# Mutants of a nanobody modelled against an archaeal AbrB family regulator

The target is an AbrB family transcriptional regulator from Archaea, or possibly one domain of it.

Target sequence: MRISEIARIDSRGRILIPSSVRSTLGLREEAYVMLIADLESREIRLIPFADPEAQLYELRILMNDIPGALAKAATKLAEIGVDLLSTQSRTIYRGRLAEWYAVVDLSKCKVKAEALEAKLTGEGVARKVEVKKLTP

Starting nanobody, numbered sequentially along the chain: EVQLAESGGGLVEPGGSLRLSCAASGRTFGIATLGWGRQAPGKQRELVATIFSDGITNYVDSVKGRFTISRDNAKNTVYLQMNSLKPEDTAVYYCNAVYVGPSFEPKESWGQGTQVTVSS

Modelled complex:
């Protein structure tokens, strides 16, 4: 299901999230959102988070562009306790290289952030992983 | 940066065989995804065979079972064995490499091409 609304950016750079969107998504006043700007697509995503103990990271995962690669990576992340908050995938070179961005919460992860690349590449689910801590 | 040089093209009769070689330069050969593309007259270039750094291979349907891609990381060389050649395989064949640079940037290199002609 999709909701489409037109909104205006005001003179102070502010935008109102329409009340219908806030109600549907359960966005409360004073809630924090993670704002992610994708410069290539020229899109902004807002990701709500409610857990003040969250340890938020952005993972950039480069993988072979073959059937099942994304599913295998997602399964491995779930097994080690990575909570996926937002994901976006795209093909970089068709049939050879794909990219998966994930915003994750590592607060319950069994592996430290510094070891994620070694874990994922050692298990063959990723070619390279960039791990970036997100701070408010 | 990877530089690629193809060889092994030529004229062959239908049903014949050729082996293409591609010599690569650069320290990233062993981790690169390698491949062969071809461009027939009046058509767009198409990737026909790919070999990943872990040895997994992919082929387009039109060459599956007839073409075999392989790599020799010690010699920095990728090969395309082409069997049961058909006139439809006539094209300039290009070596391809896809790799990730030091700043996490994806990169792609193509060779200059070698002509394969299959004529009755």

All structures and binding changes described here are computed predictions, not experimental observations.

## 1. p.Gly101Arg

The starting nanobody is the first baseline, and the model cannot place it reliably on the target, so Gly101 in its CDR3 has no assignable contacts. As far as predicted binding goes, p.Gly101Arg is about neutral. The placement stays uncertain, with no sign that the long, positively charged side chain finds a partner. The baseline is unchanged.

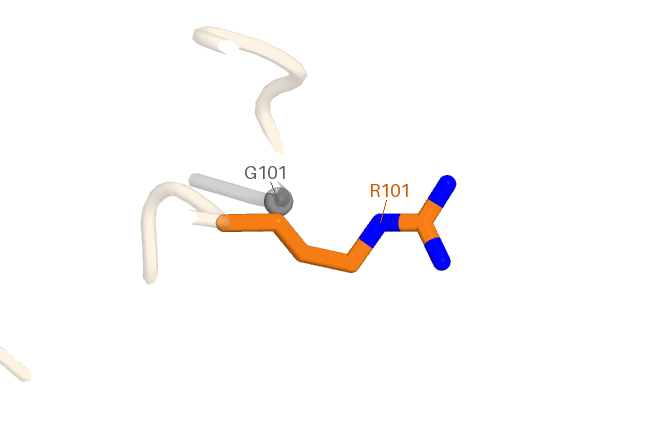
Close-up of p.Gly101Arg, with no target residue near enough to draw; close-ups show the old side chain in gray, the new one in orange and target residues in blue. In every panel, a dashed line is a polar contact in that particular model; some don't hold up in repeat predictions, and the text doesn't count them.

## 2. p.Asn58Asp

This mutation turns an amide into a carboxylate at binder Asn58, a CDR2 residue with no established partner. As a result of p.Asn58Asp, predicted affinity toward the target is lost. The mutant has no dependable docking position either, so contacts cannot explain the loss, and it is set aside.

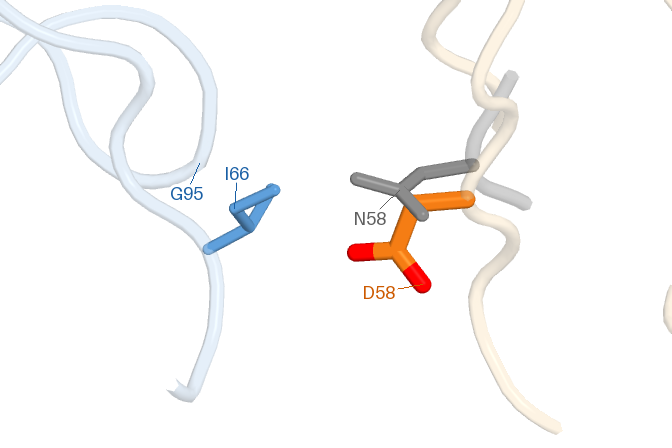
The p.Asn58Asp site with target Ile66 and Gly95.

## 3. p.Asn58Ser

The same binder asparagine, its contacts still undefined, becomes a smaller, uncharged serine. The p.Asn58Ser variant is predicted to engage the target about as strongly as the baseline does. Its orientation is unresolved, but the result suggests that the amide is dispensable in this background. Asn58 stays.

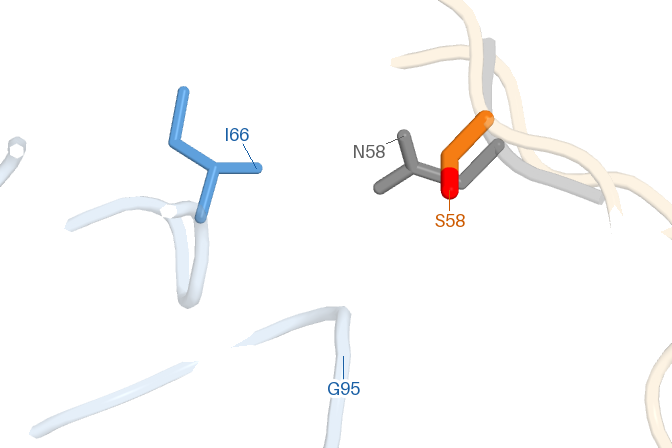
The p.Asn58Ser site with target Ile66 and Gly95.

## 4. p.Val100Glu

An acidic side chain replaces the hydrophobic Val100 in the binder's CDR3, whose partners are unknown at this stage. The prediction for p.Val100Glu is essentially no change in binding. With neither version docked convincingly, this says little about which chemistry the position prefers. The baseline keeps valine.

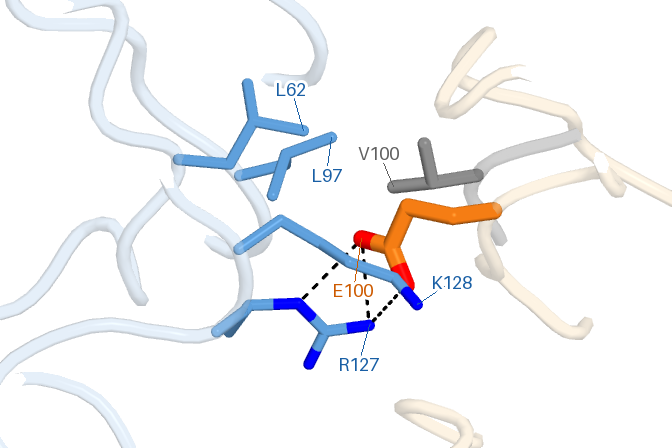
Position 100 in p.Val100Glu, shown with target Leu62, Leu97, Arg127 and Lys128.

## 5. p.Glu108Val

Binder Glu108, farther along CDR3 and also without defined contacts, gives way to a short hydrophobic residue. For modelled binding to the target, p.Glu108Val is detrimental. Loss of the negative charge may matter, although the complex is too uncertain to identify a broken interaction. Glutamate is retained.

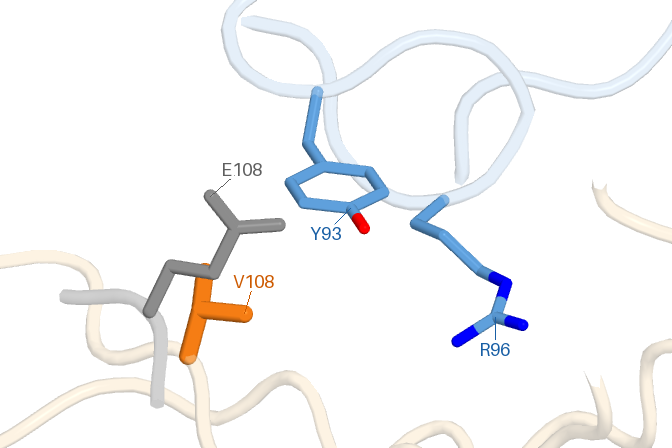
Close-up of p.Glu108Val with target Tyr93 and Arg96.

## 6. p.Phe104Tyr/p.Glu108Arg

This mutant adds a hydroxyl to the ring of binder Phe104 and reverses the charge at Glu108, two CDR3 positions with no settled partners. With p.Phe104Tyr/p.Glu108Arg, computed affinity falls. No reliable arrangement emerges, and the effects of the two mutations cannot be separated. Neither is carried forward.

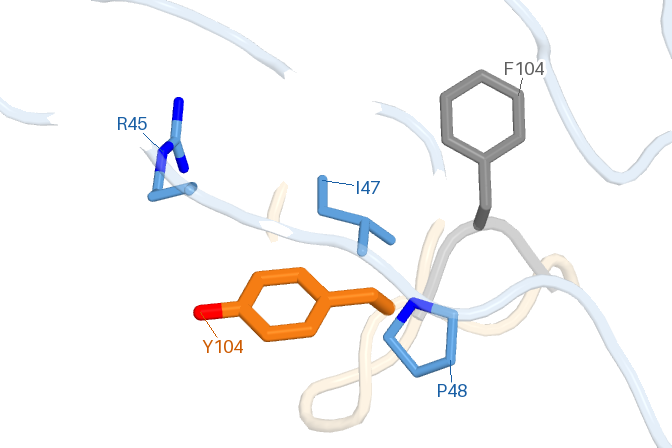
The p.Phe104Tyr site with target Arg45, Ile47 and Pro48, the old binder laid onto the new pose.

## 7. p.Asp54Thr

Asp54 in the binder's CDR2, for which no contact can yet be assigned, becomes a neutral, branched threonine. The p.Asp54Thr variant is expected to engage the target less strongly than the baseline does. The carboxylate may be a useful hydrogen-bond acceptor, but the poorly defined complex cannot confirm this. Asp54 remains.

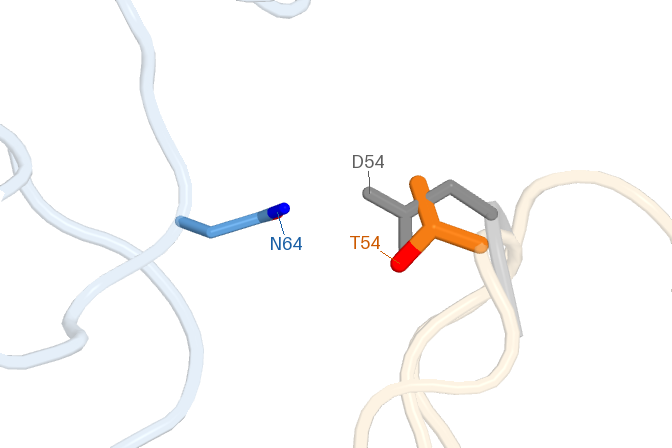
Close-up of p.Asp54Thr with target Asn64.

## 8. p.Gly101Asn

Binder Gly101, still lacking an identifiable partner, receives a polar, uncharged side chain. For p.Gly101Asn, the model gives no appreciable change in binding. Docking remains ambiguous. Together with the arginine mutant, this suggests that the position tolerates a side chain, and the starting sequence continues as the baseline.

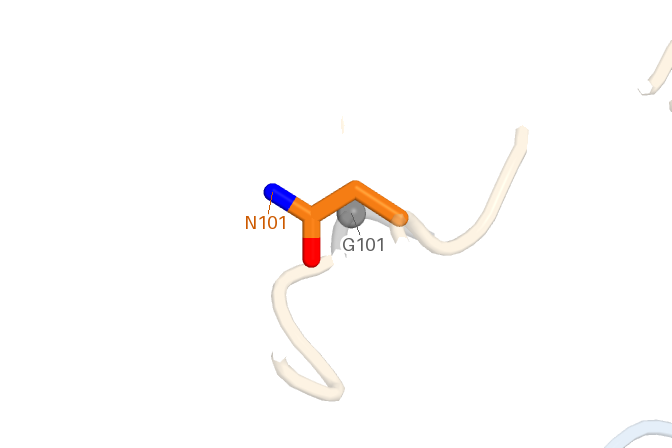
Close-up of p.Gly101Asn, with no target residue close enough to appear.

## 9. p.Phe29Glu/p.Ala32Phe

Two binder CDR1 residues without known contacts change together: Phe29 becomes acidic and the small Ala32 becomes aromatic. In terms of predicted binding, p.Phe29Glu/p.Ala32Phe is beneficial, and it becomes the baseline.

The nanobody now adopts a defined position. Its Phe32 rests against target Leu62, Leu97 and Arg127 and forms a backbone hydrogen bond with Arg127, while Glu29 makes no consistent contact. A large ring plausibly covers the two leucines and the aliphatic part of the arginine better than a methyl group could. Neither mutation is tested alone, however, so the gain belongs to the pair.

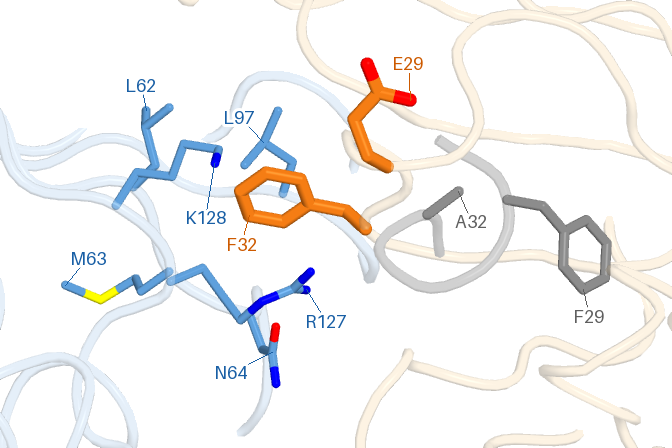
The p.Phe29Glu/p.Ala32Phe mutant with target Leu62, Met63, Asn64, Leu97, Arg127 and Lys128.

## 10. p.Glu108Ser

In the new baseline, binder Glu108 lies against target Tyr93 and forms a salt bridge with target Arg96. Shortening it to serine costs predicted affinity. The model can no longer place the nanobody with confidence. Serine is polar but lacks the reach and charge of glutamate, so loss of the salt bridge is a likely cause. The mutation is dropped.

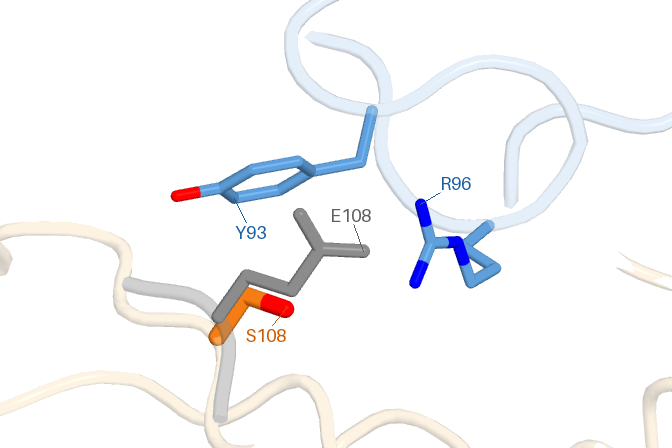
Position 108 in p.Glu108Ser, shown with target Tyr93 and Arg96.

## 11. p.Glu108Thr

Threonine now replaces the binder glutamate that touches target Tyr93 and pairs with Arg96. The p.Glu108Thr variant is predicted to engage the target far less strongly than the baseline does. The defined docking disappears. Like serine and valine, threonine is short and uncharged, though the contacts do not explain why it fares so much worse than serine. Glu108 is kept.

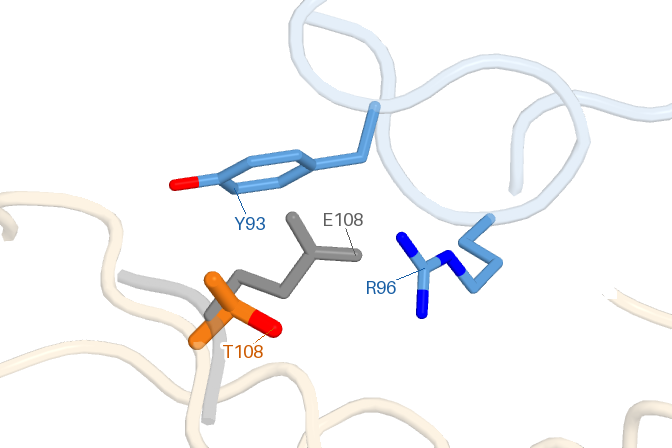
Position 108 in p.Glu108Thr, shown with target Tyr93 and Arg96.

## 12. p.Ser53Gly

Ser53 in the binder's CDR2 hydrogen-bonds to target Arg127, and this mutation removes its side chain. The prediction for p.Ser53Gly is a better binder, which becomes the baseline.

Gly53 only grazes Arg127, and the backbone hydrogen bond from binder Ile31 to that arginine is also lost. Binder Asp54, meanwhile, gains a hydrogen bond to target Asn64. The flexibility of glycine may let the loop settle toward Asn64, an exchange that apparently outweighs the lost bonds.

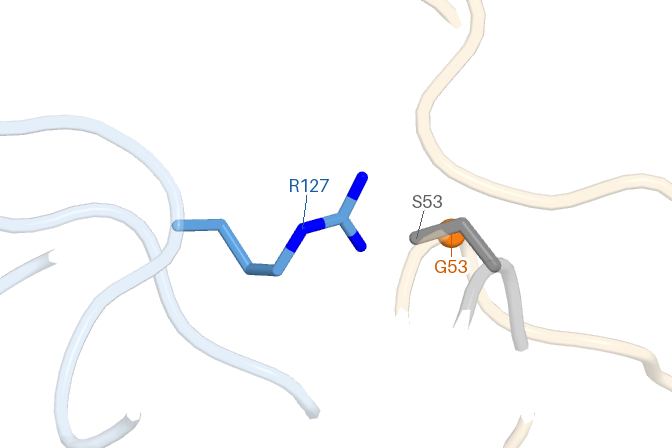
Close-up of p.Ser53Gly with target Arg127.

## 13. p.Glu108Lys

Binder Glu108, still contacting target Tyr93 and salt-bridged to Arg96, is exchanged for a long, basic lysine. As far as modelled binding goes, p.Glu108Lys is strongly detrimental. The complex loses its clear orientation. Lysine has ample length but would bring a positive charge toward Arg96, so the position probably needs the acidic group as well as reach. The baseline stands.

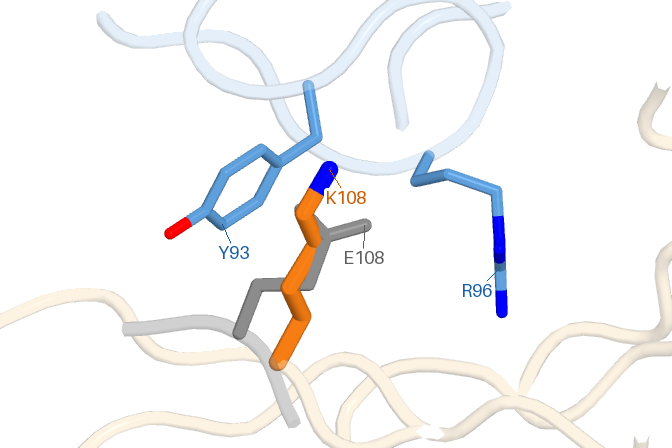
Position 108 in p.Glu108Lys, shown with target Tyr93 and Arg96.

## 14. p.Thr33His

Thr33 in the binder's CDR1 sits against target Arg96, and histidine puts a larger imidazole ring in its place. As a result of p.Thr33His, much of the predicted affinity is lost. No trustworthy placement remains. The ring may crowd Arg96 and disturb its pairing with binder Glu108, although a single substitution cannot distinguish size from other effects. Thr33 is retained.

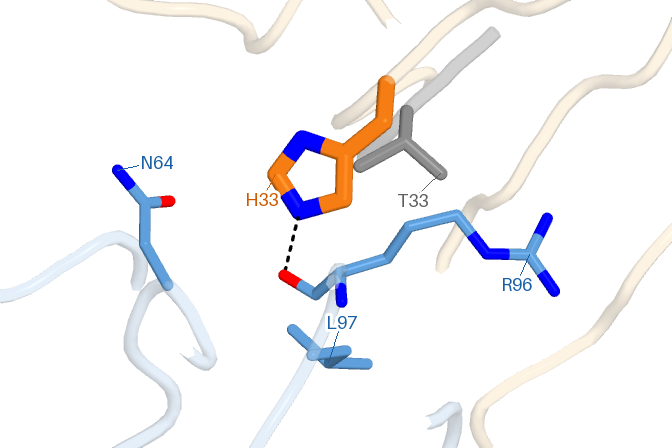
Close-up of p.Thr33His with target Asn64, Arg96 and Leu97.

## 15. p.Asn58Asp

The mutation from mutant 2 is now applied to a baseline carrying Glu29, Phe32 and Gly53, in which binder Asn58 has no persistent target contact. This p.Asn58Asp variant is predicted to engage the target more strongly than the baseline does, and it is carried forward.

Asp58 makes no stable contact either, and binder Thr50 loses its contact with target Arg96, so the contacts do not account for the gain. Since the same mutation was unfavorable in the starting sequence, its effect appears to depend on the background.

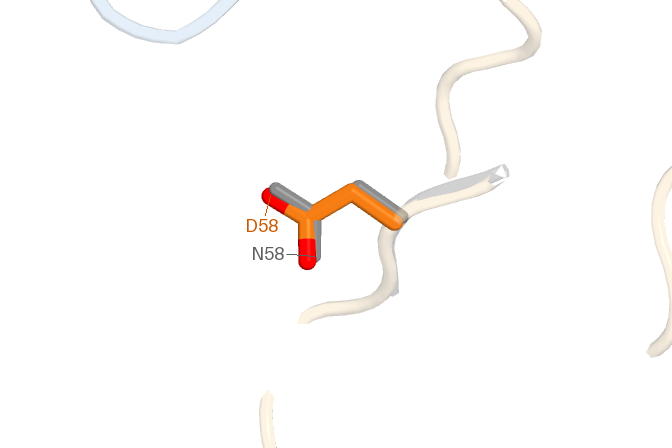
Close-up of p.Asn58Asp, with no target residue within drawing range.

## 16. p.Gly101Thr

Binder Gly101 makes no lasting contact with the target in the current baseline and is replaced by a branched threonine. The model rates p.Gly101Thr a better binder, and it becomes the baseline.

Thr101 also has no regular partner, so any benefit is presumably indirect, perhaps a restraint on CDR3 between Val100 and Phe104. Arginine and asparagine were neutral here, but in the starting background, which leaves open whether the gain is specific to threonine.

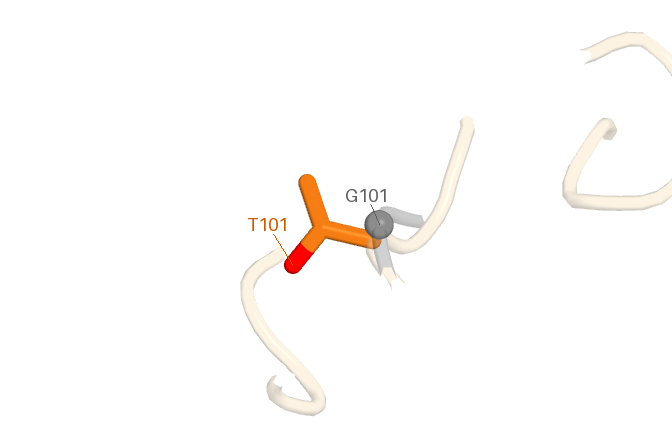
Close-up of p.Gly101Thr, with no target residue near enough to be shown.

## 17. p.Phe104Leu/p.Glu108Tyr

Binder Phe104 lies across target Arg60, Leu62, Lys128, Val129 and Glu130, with a backbone hydrogen bond to Arg60, while Glu108 contacts Tyr93 and pairs with Arg96. This mutant makes the first a smaller aliphatic residue and the second an uncharged aromatic one. For predicted binding, p.Phe104Leu/p.Glu108Tyr is severely detrimental.

The nanobody's position again becomes uncertain. Leucine may cover less of the strand surface, and tyrosine cannot form the salt bridge. Other Glu108 replacements are harmful by themselves, so the share due to Leu104 is unknown. Both mutations are discarded.

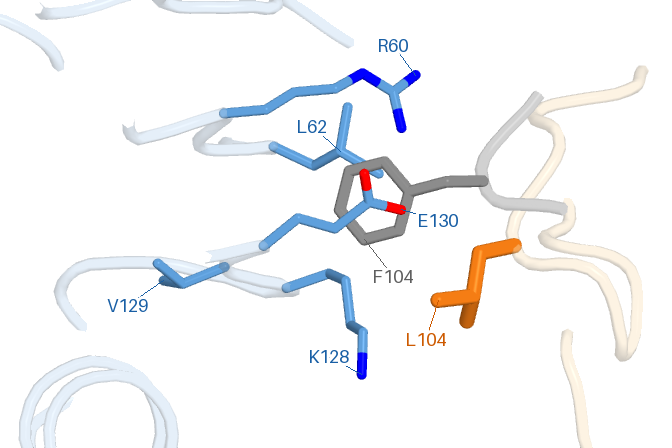
The p.Phe104Leu site with target Arg60, Leu62, Lys128, Val129 and Glu130.

## The resulting design and what the target favors

The best design overall is mutant 16, which carries p.Phe29Glu/p.Ala32Phe/p.Ser53Gly/p.Asn58Asp/p.Gly101Thr. It is predicted to bind far better than the starting nanobody, and its modelled interface is of moderate confidence.

Final sequence: EVQLAESGGGLVEPGGSLRLSCAASGRTEGIFTLGWGRQAPGKQRELVATIFGDGITDYVDSVKGRFTISRDNAKNTVYLQMNSLKPEDTAVYYCNAVYVTPSFEPKESWGQGTQVTVSS

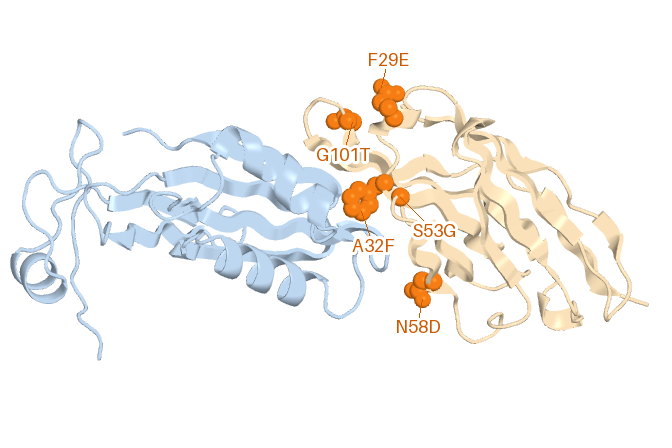
The whole final complex, with the target in pale blue, the binder in pale orange and side chains that differ from the start as orange spheres.

The predictions favor hydrophobic coverage of the target's strands. Binder Phe32 covers target Leu62, Met63, Arg96, Leu97 and Arg127, and Phe104 spans Arg60, Leu62 and Lys128 to Glu130, each adding a backbone hydrogen bond. Aromatic rings appear to suit both sites, although neither is tested in isolation. Binder Val98, Val100 and Pro106 supply smaller nonpolar surfaces that together reach target Leu62, Ile92, Tyr93, Leu97 and Lys128.

Target Arg96 is the polar focus. It is contacted by binder Thr33, Phe52, Val98 and framework Leu47, hydrogen-bonded by Asn96 and salt-bridged by Glu108. The best-supported preference is for glutamate at binder position 108, since every mutant that replaces it is predicted to bind worse. At the neighboring target loop, the model favors glycine at binder position 53, with Asp54 hydrogen-bonded to target Asn64 and Phe52 against Asn64 and Ile66. Binder Asp58 and Thr101 help in this background without steady contacts.

The predictions argue against neutral or basic residues at binder position 108, a bulky histidine at 33 and, on the weaker evidence of the starting background, threonine at 54.